Side chains at the interface of a nanobody and an ArsR family regulator

Our target is an ArsR family transcriptional regulator from Desulfurococcus, with this sequence: MADAPGRVEELMRLDKLSRLVVSYFLKHISVGEIVAVMDLREEVRRRVREGEKDLVQENESVFIEREVMRVLMELVRKGVLYYRNGVYSLSPWLIELVKKRFGGLNPGVPKPLEKLVE

Our binder is a nanobody of 119 residues, which starts out as: EVKLVESGGGLVQPGGSLRLSCAASGFTSDLSFIGWYRQTPGKQRDLVADITNGGIAFYGDSVKGRFTISRDNTKNTVYLQMNSLKPEDTAVYYCARQDFGRDGRYTYWGQGTQVTVSS

Predicted starting complex, target first:
């Protein structure tokens, strides 16, 4: 398990879709909150439909679903997300960092990734 | 060296079933999709079905409800159960593995196996 400095550096290297996914989890954060994969897939589809075509290489719905799943799996491998029993959530170290940098979890409030690396 | 060995193709009547197998070797990535694409002459390869290491499956719209992809991790083999086959399913079916590494994505293809659905 990488320590916090190494994991914070990983956040700075994320591609555009990966940053969107992490930001989605940061916004919908709470102790025990479960982010629905279907809601995330629909959010990405909406953004691509509305003009953010550089989020994915192929715009067909199934490829968007596959790309979102790839990002989720990669973020688990990097220790940014935690996966158990079909549920994705922020890793405990990142939850603690959010509390430290933002003064609490503040569910529903956007949290810029840049403030986590300060 | 990644190797993908396909089997199970053949000739079948409409409404029939076939089961394709893809034995995979030479794994170098723990983050991958493996599954099936198909191609008819003069057309692009279309995604039929894909499955992750963890068993999450994705299907093209034209095969949903008729085809089922599965994997046996102990044999490193992916299966495509094709039911209610139609003449439109006639194609060369390619096993494909897409790996996601630090330097981007890589796709590996099998040799292809012919599926022919005709009366």
């Amino acid at each position: 398990m990488a320590d916090a400095p190494g994991r914070v550096e990983e956040l700075m290297r994320l591609d555009k879709l990966s940053r969107l996914v992490v930001s989605y989890f940061l916004k919908h954060i709470s102790v025990g909150e479960i982010v629905a994969v279907m809601d995330l897939r629909e959010e990405v589809r909406r953004r691509v439909r509305e003009g953010e075509k550089d989020l994915v290489q192929e715009n067909e719905s199934v490829f968007i679903e596959r790309e979102v799943m790839r990002v989720l799996m990669e973020l688990v491998r990097k220790g940014v997300l935690y996966y158990r029993n079909g549920v994705y959530s922020l890793s405990p170290w990142l939850i603690e960092l959010v509390k430290k940098r933002f003064g609490g979890l503040n569910p529903g409030v956007p949290k810029p990734l840049e403030k986590l690396v300060e | 060296e990644v190797k993908l060995v396909e089997s199970g193709g053949g000739l079948v009547q409409p409404g029939g079933s076939l089961r394709l197998s893809c034995a995979a070797s030479g794994f170098t990535s723990d983050l991958s999709f493996i599954g099936w694409y198909r191609q008819t002459p003069g057309k692009q390869r279309d995604l039929v079905a894909d499955i992750t290491n963890g068993g999450i499956a994705f299907y093209g719209d034209s095969v949903k409800g008729r085809f089922t992809i599965s994997r046996d991790n102990t044999k490193n083999t992916v299966y495509l159960q094709m039911n209610s086959l139609k003449p439109e399913d006639t194609a060369v079916y390619y096993c494909a593995r897409q790996d996601f590494g630090r330097d981007g994505r890589y796709t590996y293809w099998g040799q292809g196996t012919q599926v022919t659905v005709s009366s």

All the structures and binding effects we will discuss are computed, and none has been measured in a laboratory. Residues are numbered sequentially along each chain, without an antibody numbering scheme.

The site lies mostly along a helical stretch of the target, from V62 to R77. From the binder's CDR1 loop, D30 pairs with target R77, L31 rests against M73, E74 and R77, and F33 lies on R66 and R70. From CDR2, D50 forms a salt bridge with target R66, while T52, I56 and F58 between them cover E65, R66, M69 and M73. From CDR3, Q98 hydrogen bonds to target R66, F100 leans on R70, and R105 pairs with E67. Framework residue L47 meets target V62 and F63.

We begin with L31V in CDR1, which is predicted to leave the binder holding the target more tightly. The leucine touches target M73, E74 and R77, and the shorter valine keeps M73 and E74 but lets go of R77. Elsewhere, binder R105 gains a hydrogen bond to target Q57, so the benefit may come from a small resettling of the whole binder. This variant becomes the current lead, the design on which we build.

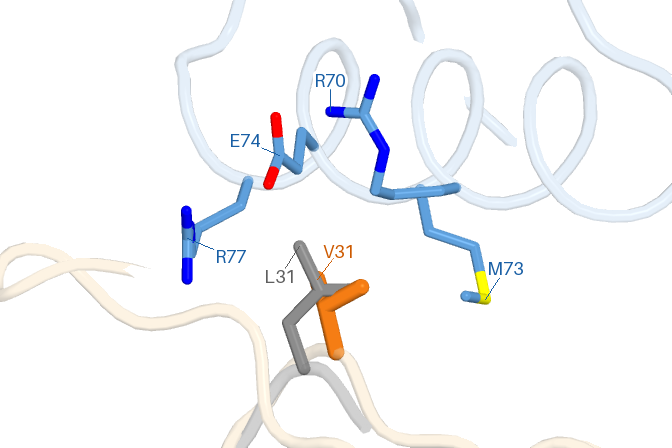
L31V is shown by target R70, M73, E74 and R77, with the old side chain gray, the new one orange and the target's residues blue. These views use one predicted model apiece and draw its polar contacts as dashes; some don't hold up in repeat predictions, and the text doesn't count them.

The next trial is D50E in CDR2, and our calculations indicate that it strongly disfavors complex formation. The aspartate sits against target R66 and forms a salt bridge with it. Glutamate has the same charge, yet the binder can no longer be placed reliably. Its extra methylene may push the carboxylate past the spot where it meets the arginine well.

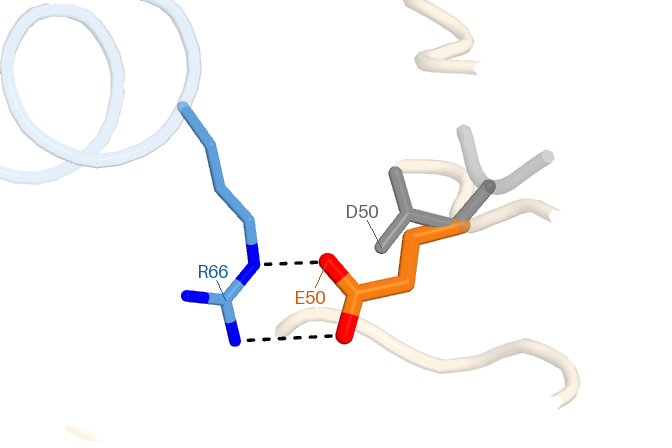
D50E is shown beside target R66.

With Q98E in CDR3, the binder is expected to bind about as avidly as the current lead. A hydrogen bond to target R66 becomes a salt bridge, but binder D61 also comes near the like charge of target E60. That repulsion, or the cost of taking a charge out of water, could offset the gain. The current lead keeps Q98.

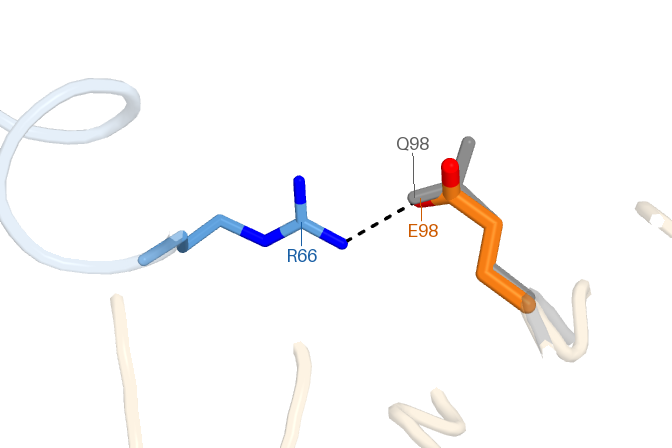
Q98E is shown beside target R66.

Now take F33M in CDR1, which by prediction leaves the binder holding on far less tightly. The phenylalanine lies across target R66, R70 and M73, and with methionine no dependable complex emerges. Both residues are hydrophobic, so what seems to matter is the broad, rigid ring, a good surface for long arginine side chains to lie against.

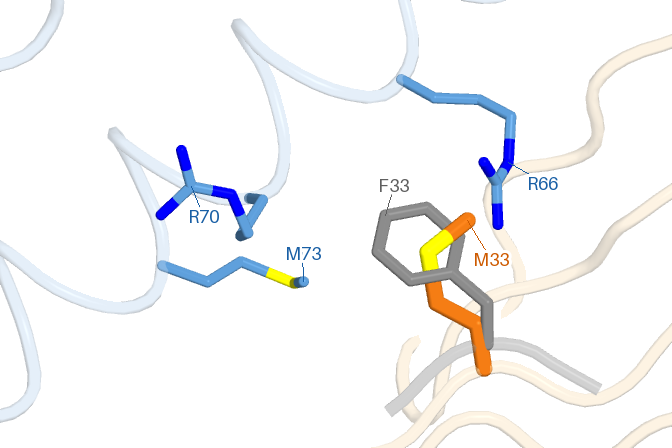
F33M is overlaid on the earlier pose, with target R66, R70 and M73.

The same exchange in CDR3 is F100M, and the calculations say that it weighs heavily against forming the complex. F100 rests on target R70, and its backbone hydrogen bonds to R77. Methionine could in principle make that backbone bond too, but the variant has no clear binding position, which suggests that the ring helps seat the loop.

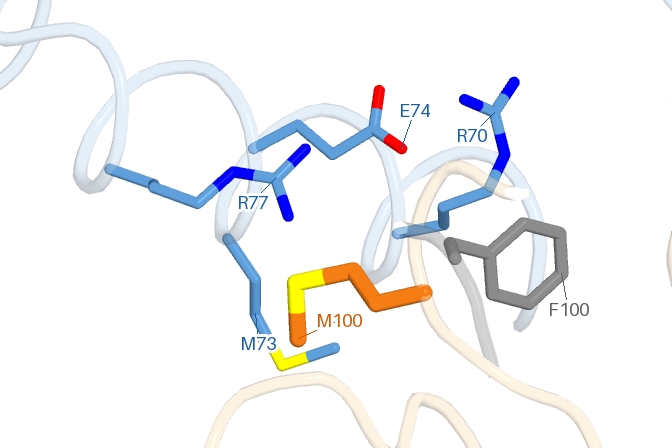
F100M is overlaid on the earlier pose, with target R70, M73, E74 and R77.

Combining Q98G, F100W and R105W in CDR3 gives a binder expected to bind far less avidly than the current lead. It gives up the glutamine that bonds to target R66, enlarges the ring on R70, and removes the arginine that reaches Q57 and E67. We have no trustworthy structure for it and cannot divide the blame among the substitutions.

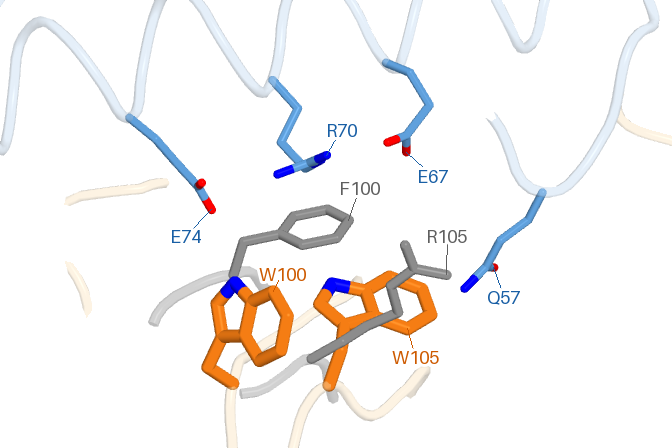
R105W and F100W are overlaid on the earlier pose, with target Q57, E67, R70 and E74.

Next come S29G in CDR1 with G101A and R105P in CDR3, together predicted to loosen binding greatly. Binder S29 and G101 only graze target R77, whereas R105 has polar links to Q57 and E67. The variant's placement is uncertain. Besides losing the arginine, it may have reshaped loops, since changes involving glycine and proline alter how a backbone can bend.

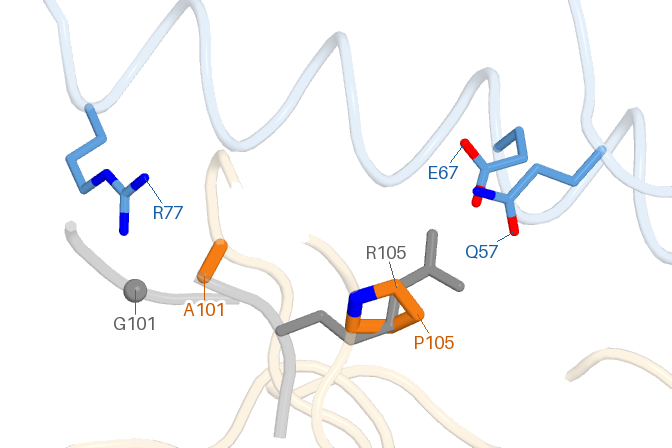
R105P and G101A are overlaid on the earlier pose, with target Q57, E67 and R77.

For F58A in CDR2, our calculations indicate that complex formation is much less favorable. The ring covers target E65, R66 and M69, and cutting it back to a methyl group leaves the binder without a convincing fit. Alanine is presumably too small to cover that part of the helix.

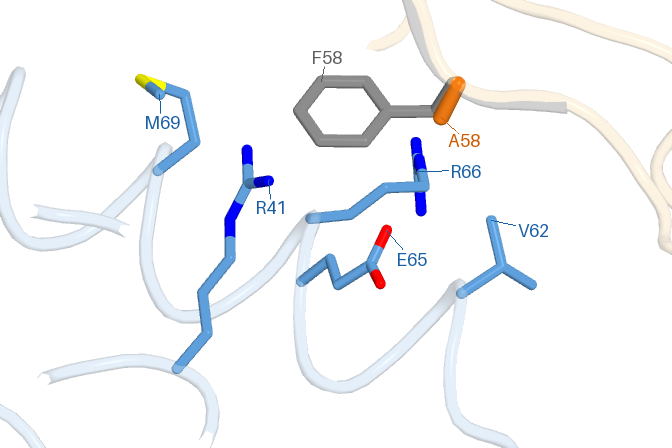
F58A is overlaid on the earlier pose, with target R41, V62, E65, R66 and M69.

A binder carrying F33M, G101I and R105S should, by prediction, bind much less avidly than the current lead. It loses the ring on target R66, R70 and M73, adds bulk near R77, and drops the partner of E67. No reliable arrangement results. F33M alone is already very costly, so we learn little about its companions.

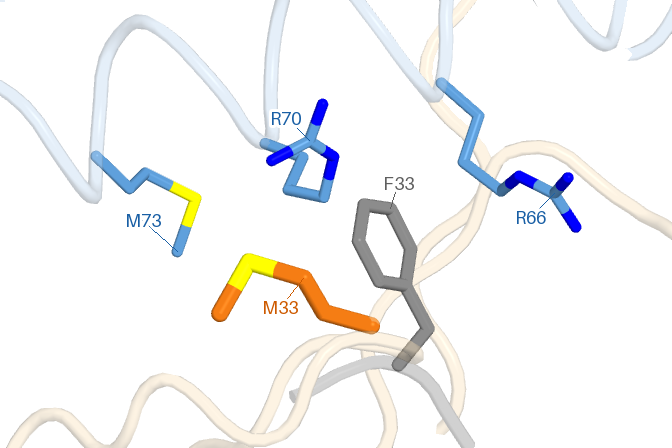
F33M is shown with target R66, R70 and M73.

The trial of D30E, Y59I and G101W changes each CDR, and its modelled binding is far weaker. In the current lead, D30 lies against target R77, G101 brushes that same arginine, and Y59 just reaches V62. The variant has no well-defined position. Crowding near R77 or altered loop shapes are possible causes, but these mostly light contacts do not settle the matter.

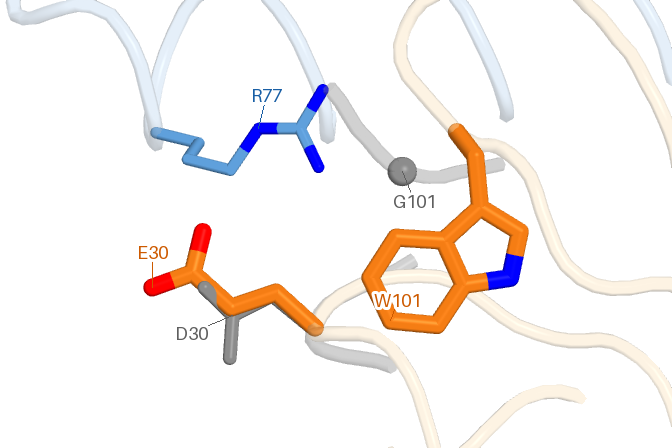
D30E and G101W are overlaid on the earlier pose, with target R77.

Now consider V31L, Q98E and T107I, which together are calculated to favor complex formation. Position 31 returns to leucine, but where valine touches target M73 and E74, this leucine meets M73, V76 and Y83, a more hydrophobic patch. E98 turns the hydrogen bond with target R66 into a salt bridge. Position 107, in CDR3, has no lasting contact with the target before or after.

Other contacts shift as well. Binder F33 and I56 pick up target M69, and binder F58 takes over target V62 from binder L47. The hydrogen bonds from F100 to target R77 and from R105 to target Q57 disappear. Leucine ranks below valine in our first comparison and Q98E alone is neutral, while T107I is not tested separately, so the credit belongs to the combination. All three substitutions pass into the current lead.

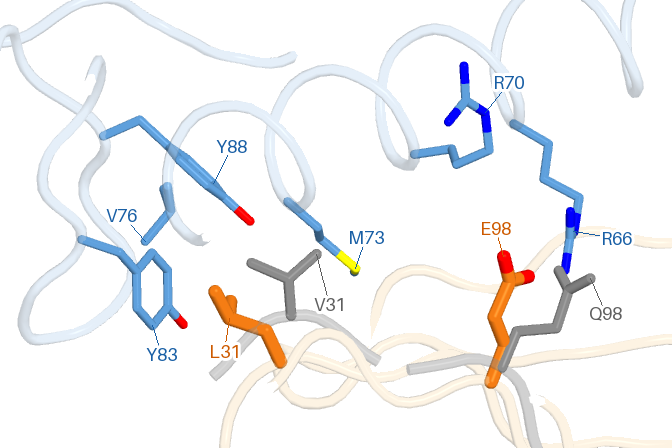
V31L and Q98E are shown with target R66, R70, M73, V76, Y83 and Y88, the old binder overlaid on the new pose.

From there, F58Y, E98Q and G101W are predicted to leave the binder attached far less tightly. They add a hydroxyl to the ring on target V62, E65, R66 and M69, remove a charge paired with R66, and put a large side chain near R77. Any of these might contribute, and the modelled complex is too uncertain to tell us which.

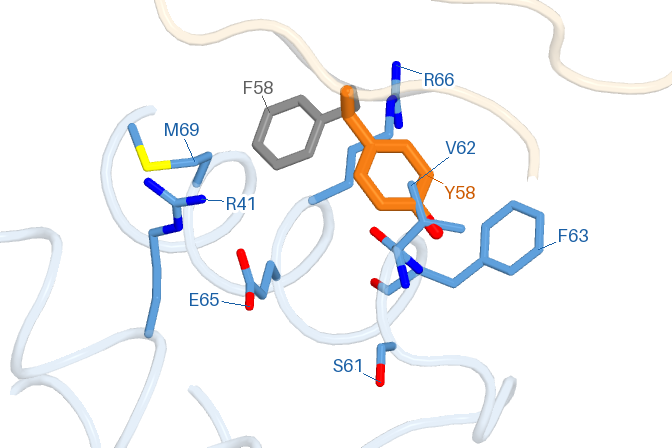
F58Y is overlaid on the earlier pose, with target R41, S61, V62, F63, E65, R66 and M69.

Then we have R105K in CDR3, which our calculations find strongly unfavorable to the complex. In the current lead, R105 sits near the like charge of target R70, while the lysine makes no persistent contact. You might expect relief from repulsion to help, so the contacts do not explain this loss. Keeping the charge is evidently not enough.

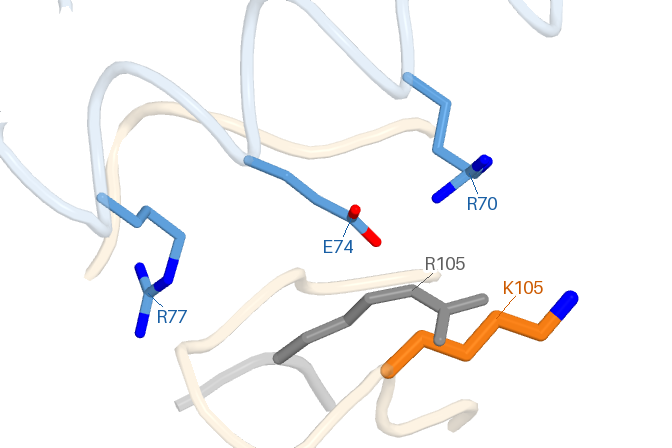
R105K is shown with target R70, E74 and R77.

With L31N, F33Y and F100Y, the binder is expected to bind far less avidly than the current lead. L31 occupies the patch of target M73, V76 and Y83, F33 spans R66, M69, R70 and M73, and F100 covers R70, M73 and E74. The variant finds no secure placement. Each substitution adds polarity around target M73, and burying polar groups without partners is a plausible shared cost.

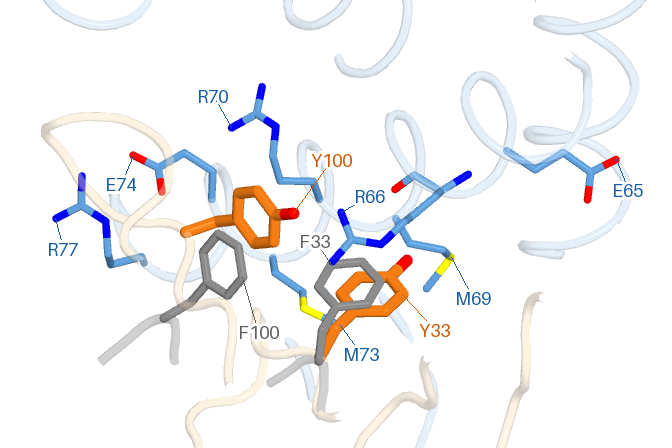
F33Y and F100Y are overlaid on the earlier pose, with target E65, R66, M69, R70, M73, E74 and R77.

Turning to S32Y in CDR1, the prediction is that the binder holds the target much more tightly. Serine and tyrosine alike only skim target M73, so direct contact does not account for the gain. Elsewhere, binder I56 now meets target E33, and both I56 and F58 leave target M69. The bulky ring may brace the binder's own loops or tilt its approach. The current lead now includes Y32.

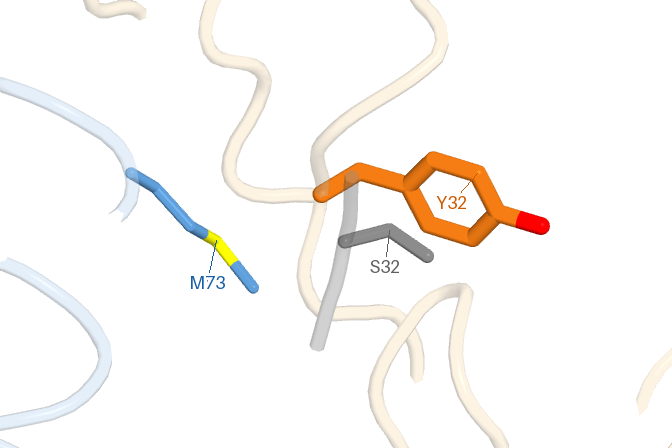
S32Y is shown beside target M73.

For F100N in CDR3, the calculations indicate that complex formation is disfavored. Phenylalanine reaches target R70, M73 and E74, while the small, polar asparagine retains only M73. As with methionine at this position, the likely problem is the missing ring, and F100 stays.

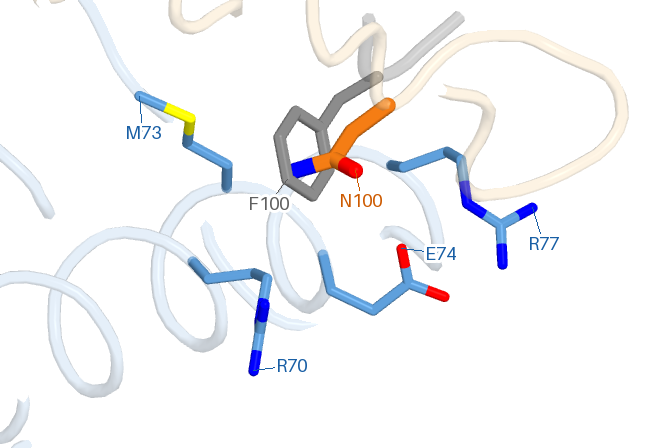
F100N is shown with target R70, M73, E74 and R77.

The best design of the series is therefore the one from the S32Y trial. It differs from the start by S32Y, Q98E and T107I, ranks far above it in predicted binding, and has a confidently modelled interface.

Its sequence is: EVKLVESGGGLVQPGGSLRLSCAASGFTSDLYFIGWYRQTPGKQRDLVADITNGGIAFYGDSVKGRFTISRDNTKNTVYLQMNSLKPEDTAVYYCAREDFGRDGRYIYWGQGTQVTVSS

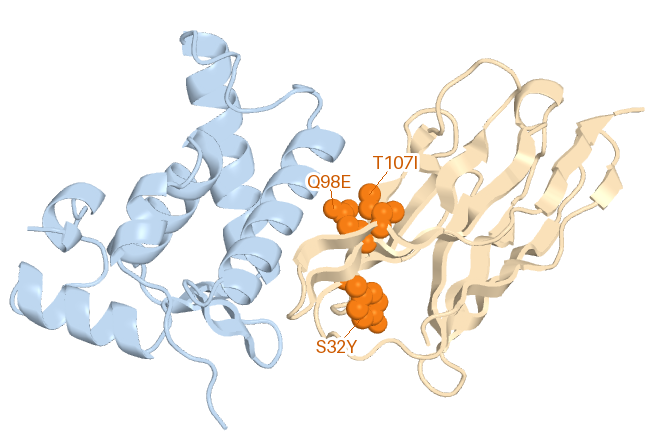
The whole final complex is shown with the target pale blue, the binder pale orange, and the side chains that differ from the start as orange spheres.

So what does this target want from a binder? The predictions favor phenylalanines at binder positions 33, 58 and 100, spread along the helix over target V62, R66, M69, R70 and M73. They favor a short acid, aspartate, at position 50 to meet target R66. That arginine also takes glutamate or glutamine from position 98, with little between them when tested alone. Position 31 suits an aliphatic side chain near target M73, valine or leucine depending on its surroundings. Tyrosine at 32 and arginine at 105 are strongly preferred, although their contacts do not show why.

The predictions argue against replacing the three phenylalanines with smaller or more flexible side chains and, less certainly, against making the surface around target M73 more polar. Glycine at 101 is prudent to keep, though it changes only alongside other residues. They also warn against assuming that a conservative substitution is safe, since D50E and R105K each preserve the charge and each costs a great deal of predicted binding.